The target is a Holliday junction resolvase from a TACK-group archaeon, or possibly one domain of it: MPNTRYRKGYRFEVRVRKFLEGLGYKVFRSAGSKPLDLIAFSRDRIFFIECKVRVNRSTLKRSGSRIIELARGTNAKPLIAFRDENNKIRFYDPVENREYTIPYIRSIDKYI

The starting binder is a nanobody: EVQLVESGGGLVQAGGSLRLSCVASGITVSEQLMAWYRQPPGNERDWVATIREGSPLYADSVKGRFTVSRDNAKNTLYLQMNSLEPEDTATYYCWDLTEQIWGQGTLVTVSS

Backbone model:
Amino acid sequence: MPNTRYRKGYRFEVRVRKFLEGLGYKVFRSAGSKPLDLIAFSRDRIFFIECKVRVNRSTLKRSGSRIIELARGTNAKPLIAFRDENNKIRFYDPVENREYTIPYIRSIDKYI
Amino acid sequence: EVQLVESGGGLVQAGGSLRLSCVASGITVSEQLMAWYRQPPGNERDWVATIREGSPLYADSVKGRFTVSRDNAKNTLYLQMNSLEPEDTATYYCWDLTEQIWGQGTLVTVSS
């Protein structure tokens, strides 16, 4: 009855969306624009995010060519969201080949 | 071991007020990015408010009605909820965004 594989991928995507909302971003789910799962933005930042539920750290370096291409020519920063070994949400920058910490949006940005 | 324990939920009439508490152990709330989330019946958890240094952030649906604060001496996070509406009915969760740990939740029911 329930689509277990679809629900697991959707659950991780929802976790990532809620996490980013807690950091202060507006977050939209991309419909049909693979590999883009989420767009997160603030006044001065845009992220294109691919959510990978079943990936290990050793394969992350070879990931992301498609989301890099989608972000090309835009101000968006392409990122891969994944779970670490402790089931915590982390982000990988496939352009610079390093982990990335998405900054908390300060409320001062609201006054301008 | 990190633990977050929410309390203060209950039944309240529309227009009323409640204050929720989240007592933390194993972390120091003043050093963490802390948030409140809520889960309406049959729905996903939604972000409510986030606090650390600087002004807090609020979801649009609660802005002006809810206030998040903390008491560092008691290692406790608070959510003051005013002008409650039936749509605020949910289980409210404390969330440590840094450790990515949830509390057990406290139920708030707003009757018309």

Residues are numbered sequentially along each chain, without an antibody numbering scheme. Every structure here is a model, and every gain, loss or lack of change in binding is computed rather than measured.

The site on the target combines a helix bearing Lys18, Phe19, Glu21, Gly22 and Leu23, a strand bearing Lys88 and Ile89, and a loop running from Tyr104 to Ser107. The nanobody meets the helix partly through its framework: Tyr37 hydrogen-bonds to the backbone of target Lys18, Asp46 forms a salt bridge with that lysine, and Trp47 lies against target Glu21 and Gly22. Binder Leu33 in CDR1 and Thr50, Arg52 and Leu57 in CDR2 gather around target Tyr104. In CDR3, Leu97 rests on the helix, Glu99 reaches the strand, and Gln100 touches both. Each variant is built on and compared with the parent sequence, meaning the best design so far.

The first variant, G54S, is predicted to leave binding about the same. Neither glycine nor serine at this CDR2 position keeps in contact with the target, so the added hydroxyl has no evident partner there. The edit is not kept.

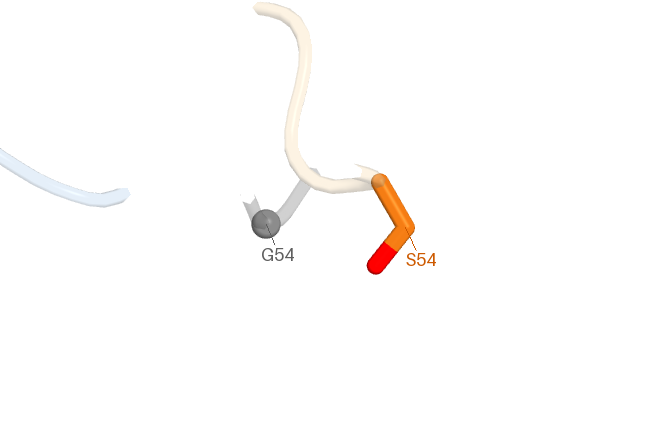
G54S, with the old residue gray and the new one orange; target residues, blue in these close-ups, are too distant to be drawn here. Here and below, any dashes link polar atoms that lie close in one sampled model; some don't hold up in repeat predictions, and the text doesn't count them.

Q100F is predicted to impair binding. Binder Gln100 lies against target Phe19, Lys88 and Ile89 and hydrogen-bonds to the Ile89 backbone. Phenylalanine might seem a good neighbor for Phe19, but its ring cannot make that bond. The variant has no reliable placement on the target, so this explanation is an inference from the old contacts. Gln100 stays.

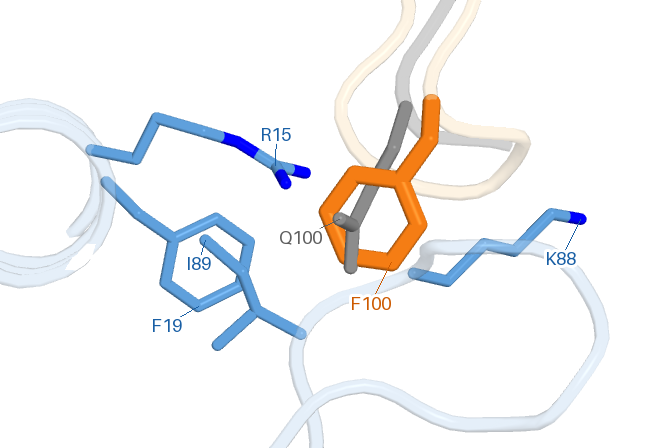
Q100F, overlaid on the parent's pose, with target Arg15, Phe19, Lys88 and Ile89.

Together, R52I+P56I are expected to impair binding. In CDR2, Arg52 rests against target Tyr104, while Pro56 only grazes target Ser107. The variant's position is uncertain. Isoleucine may lack the reach needed at 52, or removing proline may loosen the loop, but the effects cannot be separated. Both edits are dropped.

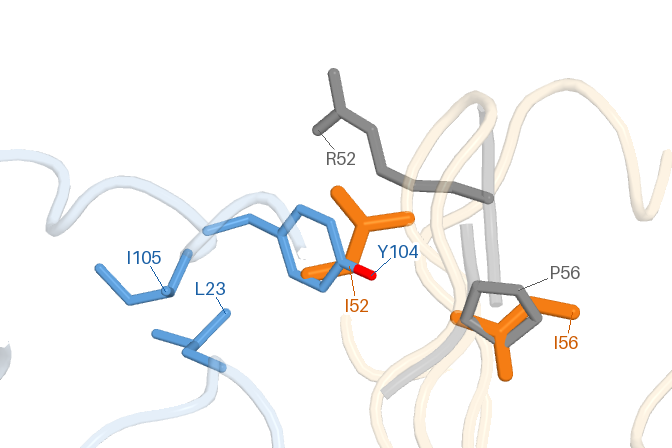
R52I+P56I, overlaid on the parent's pose, with target Leu23, Tyr104 and Ile105.

V29I+S55R is predicted to improve binding. Position 29 in CDR1 has no lasting target contact with either side chain. In CDR2, Ser55 only brushes target Tyr104 and Ser107, whereas the longer arginine packs against target Ile108. Binder Trp95 also gains contact with target Phe19. Arginine's reach is a plausible cause, although an indirect effect of Ile29 remains possible. Both edits enter the parent sequence.

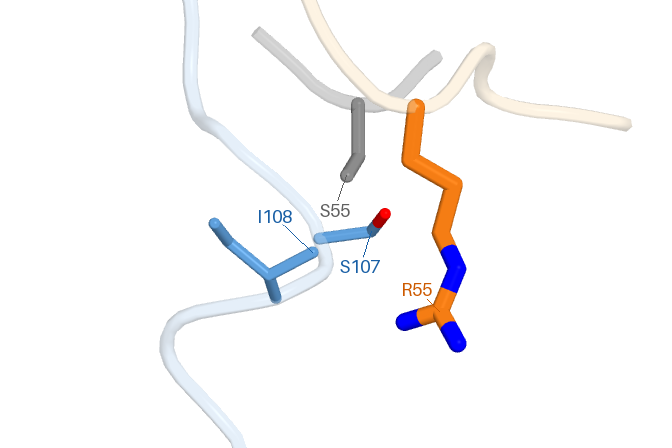
S55R beside target Ser107 and Ile108.

For Q100I, the prediction is greatly impaired binding. The branched hydrocarbon cannot reproduce glutamine's hydrogen bond to the backbone of target Ile89, and no dependable complex emerges. As with phenylalanine, hydrophobic surface seems a poor exchange for an amide that both packs and bonds. The parent sequence stands.

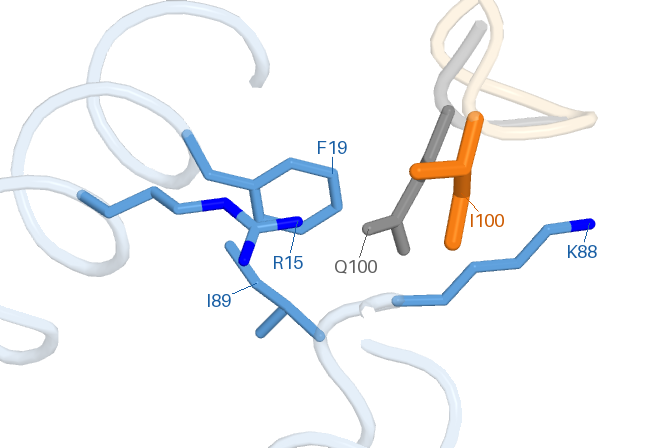
Q100I, superimposed on the parent's pose, near target Phe19, Lys88 and Ile89.

T50I is predicted to impair binding severely. The hydroxyl of binder Thr50 bonds to the backbone of target Gly22 while the residue also touches target Tyr104, linking helix and loop. Isoleucine keeps the branching but replaces the hydroxyl with a larger, nonpolar group. The variant cannot be placed with confidence, plausibly because of the lost bond or the added bulk, and Thr50 is retained.

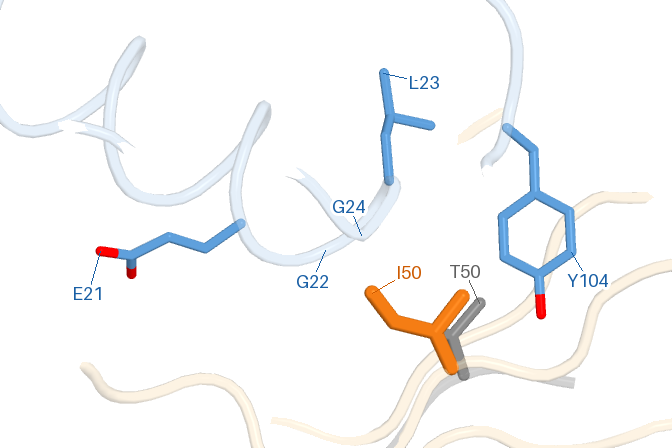
T50I, overlaid on the parent's pose, with target Gly22, Leu23 and Tyr104.

With L57Y+Q100I, modelled binding is strongly impaired. Binder Leu57 ordinarily lies against target Tyr104 and Ser107, but no trustworthy pose shows what tyrosine does there. Since Q100I is already very damaging alone, the pair reveals little about Tyr57 except that it provides no rescue. Neither edit is kept.

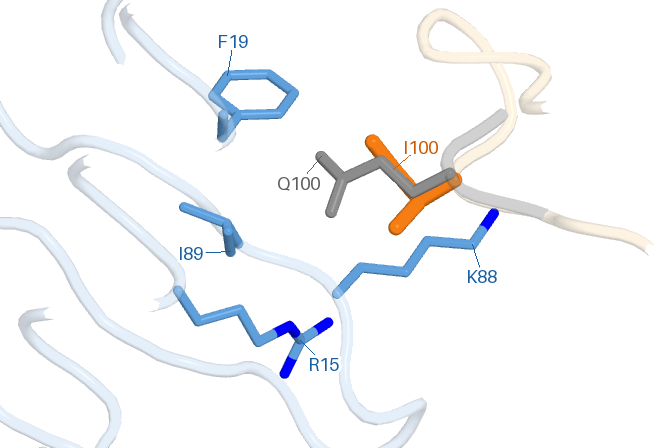
Q100I from the paired variant, overlaid on the parent's pose, with target Phe19, Lys88 and Ile89.

R52K is predicted to improve binding. Lysine packs against target Tyr104 as arginine does, preserving a long aliphatic stem and a positive charge with a smaller tip. Elsewhere, the backbone of binder Glu99 loses its hydrogen bond to target Lys88. The slimmer side chain may fit more easily, but the contacts do not explain the gain. Lys52 joins the parent sequence.

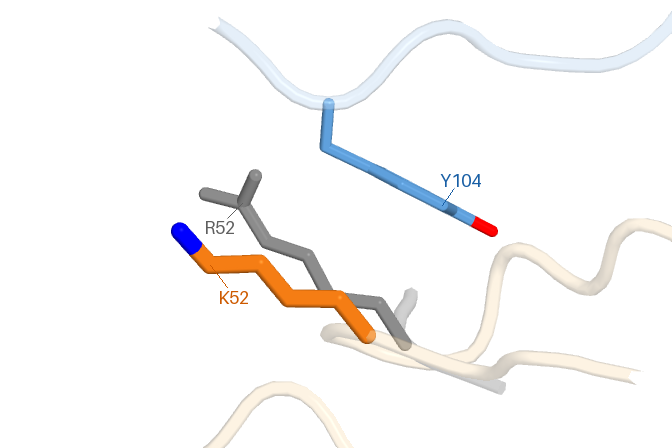
R52K beside target Tyr104.

The combination L33Y+E99L is expected to impair binding greatly. In the parent sequence, Leu33 touches target Tyr104 and Glu99 forms a salt bridge with target Lys88. A tyrosine at 33 could crowd its neighbor, and leucine at 99 removes the complementary charge. With no reliable complex, either or both may be responsible. The variant is discarded.

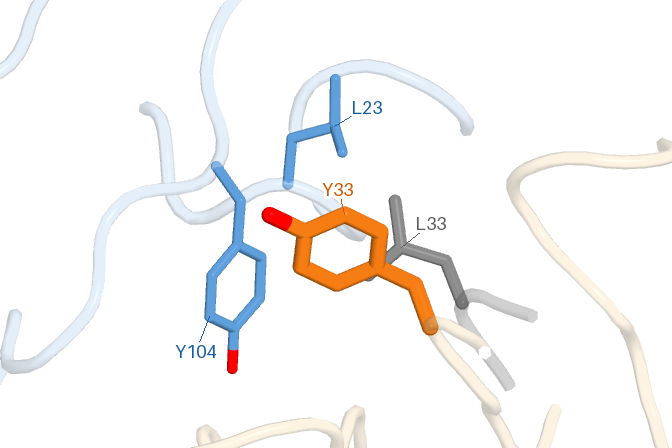
L33Y with target Leu23 and Tyr104.

R55S+Q100E is predicted to impair binding sharply. By this stage, binder Arg55 hydrogen-bonds through its backbone to target Tyr104, and returning to serine might shift that backbone. Glutamate at 100 has nearly the shape of glutamine, but its carboxylate cannot donate a hydrogen bond to the backbone of target Ile89. The pose is unresolved and neither effect is isolated. Both edits are set aside.

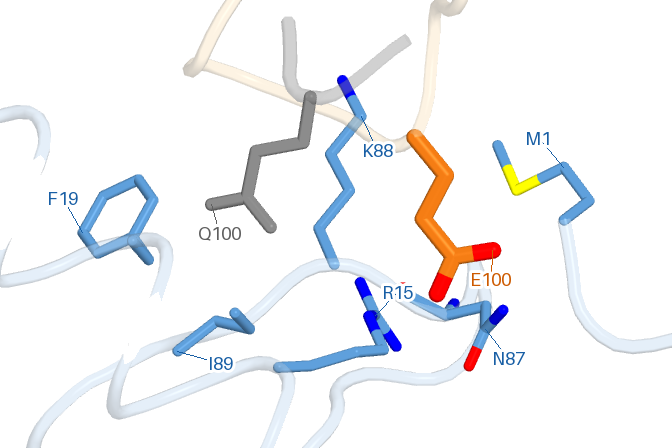
Q100E, overlaid on the parent's pose, with target Arg15, Phe19, Lys88 and Ile89.

K52I+Q100E also greatly impairs predicted binding. It removes both the lysine lying against target Tyr104 and the amide bonded to target Ile89, leaving no convincing pose. Isoleucine at 52 and glutamate at 100 each recur in unfavorable pairs, which casts doubt on both without establishing either as the cause. The parent sequence is unchanged.

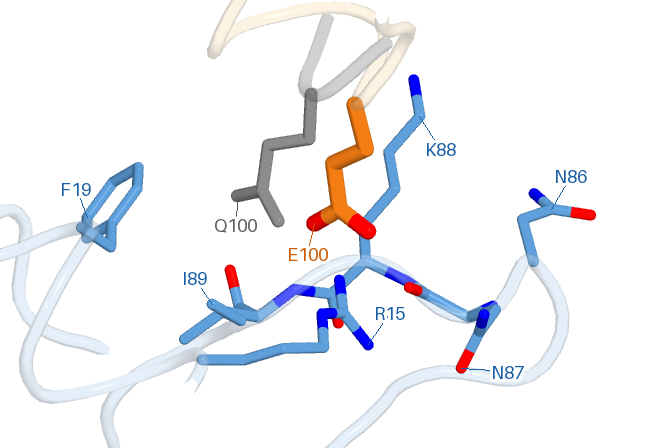
Q100E, superimposed on the parent's pose, with target Phe19 and Asn86 through Ile89.

The edit L33I is predicted to improve binding. Isoleucine keeps the contact with target Tyr104 while moving the side chain's branch closer to the backbone. Binder Arg55 gains a hydrogen bond to the backbone of target Ile105, and the Glu99 backbone regains its bond to target Lys88, although binder Tyr37 loses one to the backbone of target Gly22. These scattered changes suggest that the interface settles a little differently. Ile33 is carried forward.

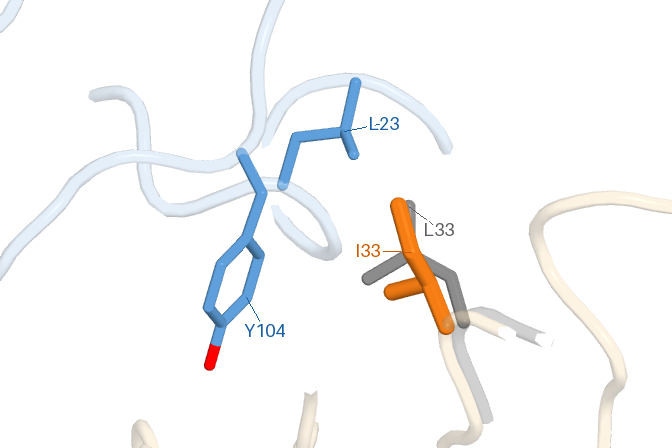
L33I with target Leu23 and Tyr104.

L57V impairs binding in the prediction. Binder Leu57 now packs against target Tyr104 and Ile105, whereas the shorter valine only skims target Arg106. Binder Arg55 loses its packing and backbone bond with Tyr104, and binder Trp47 loses contact with target Glu21. Gains on the helix, from binder Tyr37 to Gly22 and binder Trp95 to Lys18, apparently do not compensate. Leucine's length seems useful for holding the target loop, and Leu57 stays.

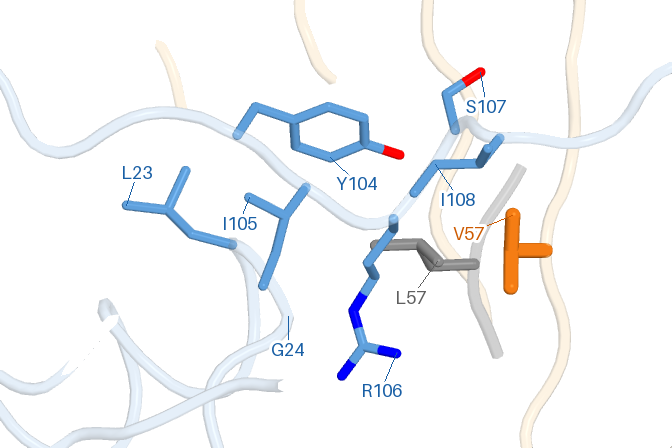
L57V with target Leu23, Gly24 and Tyr104 through Ile108.

T28D+W95F is expected to improve binding. Position 28 in CDR1 makes no persistent target contact before or after. In CDR3, Trp95 no longer has a steady contact, and the smaller phenylalanine only just reaches target Phe19. Binder Ile33, meanwhile, gains packing against target Leu23. The benefit may be indirect and cannot be assigned to either edit. Both become part of the parent sequence.

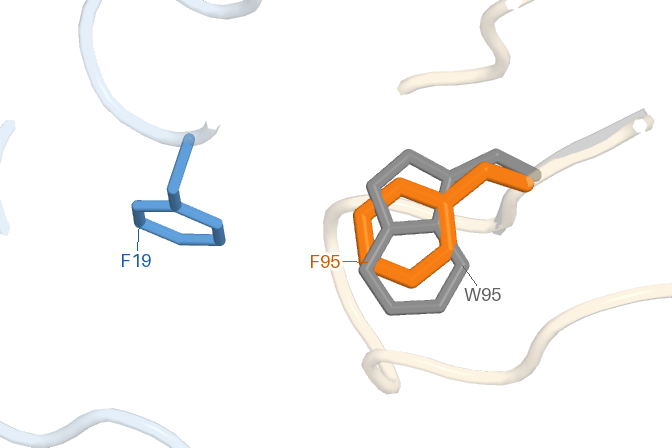
W95F near target Phe19.

Q100W is predicted to impair binding severely. Tryptophan has a hydrogen-bond donor, but it is fixed in a bulky ring that probably cannot meet the backbone of target Ile89 as glutamine's flexible amide does. No reliable pose is available to check this, though it agrees with the other replacements at this position. The edit is rejected.

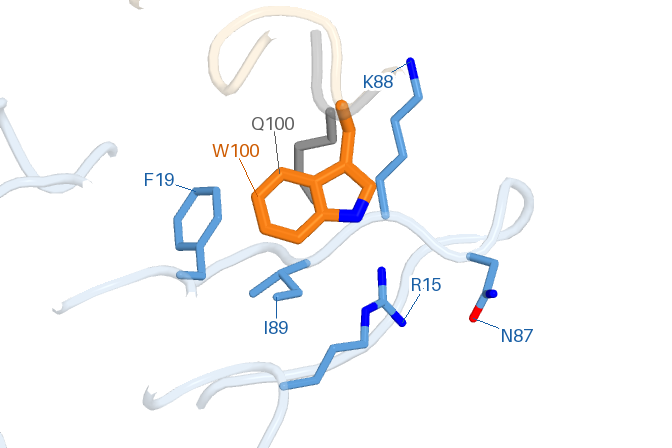
Q100W, overlaid on the parent's pose, with target Arg15, Phe19, Lys88 and Ile89.

In R55V+P56Y, computed binding is heavily impaired. Binder Arg55 packs against target Tyr104 and hydrogen-bonds to both Tyr104 and Ile105, while binder Pro56 makes only glancing contact with Tyr104. Valine lacks arginine's reach and polar tip, and replacing proline may reshape CDR2. Either change could explain why the variant finds no well-defined position. Neither is retained.

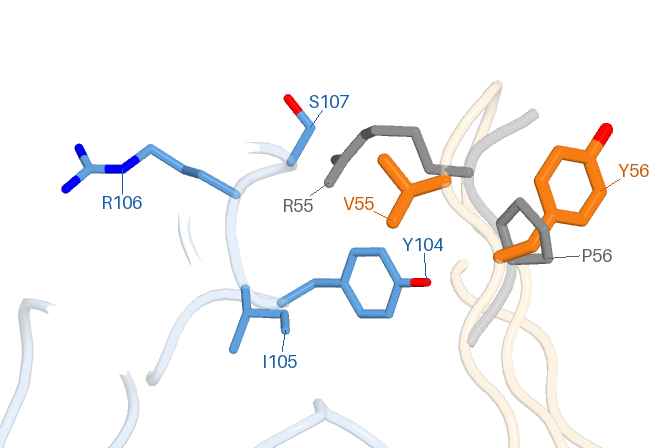
R55V+P56Y, overlaid on the parent's pose, with target Tyr104 through Ser107.

L57I+L97Y is predicted to impair binding. Binder Ile57 keeps contact with target Tyr104 but exchanges Ile105 for Arg106 and Ser107. Binder Tyr97 preserves leucine's packing against target Phe19 and Gly22, adds Leu23, and hydrogen-bonds to the Phe19 backbone. Binder Phe95 also settles against Phe19. These richer contacts do not explain the decline, although the loss of packing on Ile105 echoes L57V. Both edits are dropped.

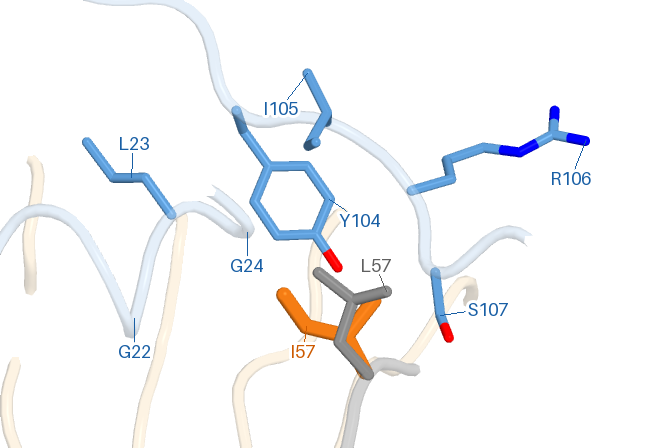
L57I with target Leu23 and Tyr104 through Ser107.

The best design carries T28D+V29I+L33I+R52K+S55R+W95F and is predicted to bind far better than the starting nanobody, with a confidently modelled interface. Its sequence is: EVQLVESGGGLVQAGGSLRLSCVASGIDISEQIMAWYRQPPGNERDWVATIKEGRPLYADSVKGRFTVSRDNAKNTLYLQMNSLEPEDTATYYCFDLTEQIWGQGTLVTVSS

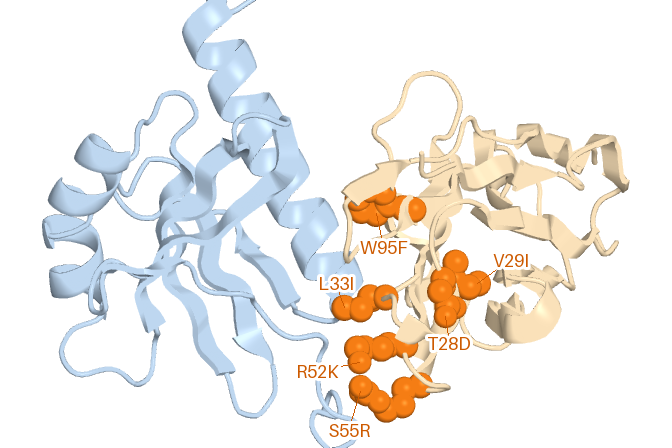
The whole final complex, with the target pale blue, the binder pale orange and side chains that differ from the start as orange spheres.

Against this target, the predictions favor a binder that pairs close packing with hydrogen bonds to the target's backbone. They favor glutamine at binder position 100, reaching target Ile89, and threonine at 50, reaching target Gly22. Around target Tyr104, the preferred binder residues are isoleucine at 33, lysine at 52 and leucine at 57, together with a long, hydrogen-bonding arginine at 55, whose support comes only from paired edits. Binder Leu97 covers the helix and Glu99 meets target Lys88. Framework Tyr37, Asp46 and Trp47 supply aromatic packing and a complementary charge along the helix, though alternatives to them are untested.

The predictions disfavor hydrophobic or aromatic replacements for binder Gln100, isoleucine at 50 and a shorter side chain at 57. Less certainly, because these changes come in pairs, they disfavor glutamate at 100, isoleucine at 52, leucine at 99, tyrosine at 33 or 97, and the loss of Pro56. Overall, they favor preserving the polar anchors and adjusting the shapes around them, since added contacts alone do not ensure better predicted binding.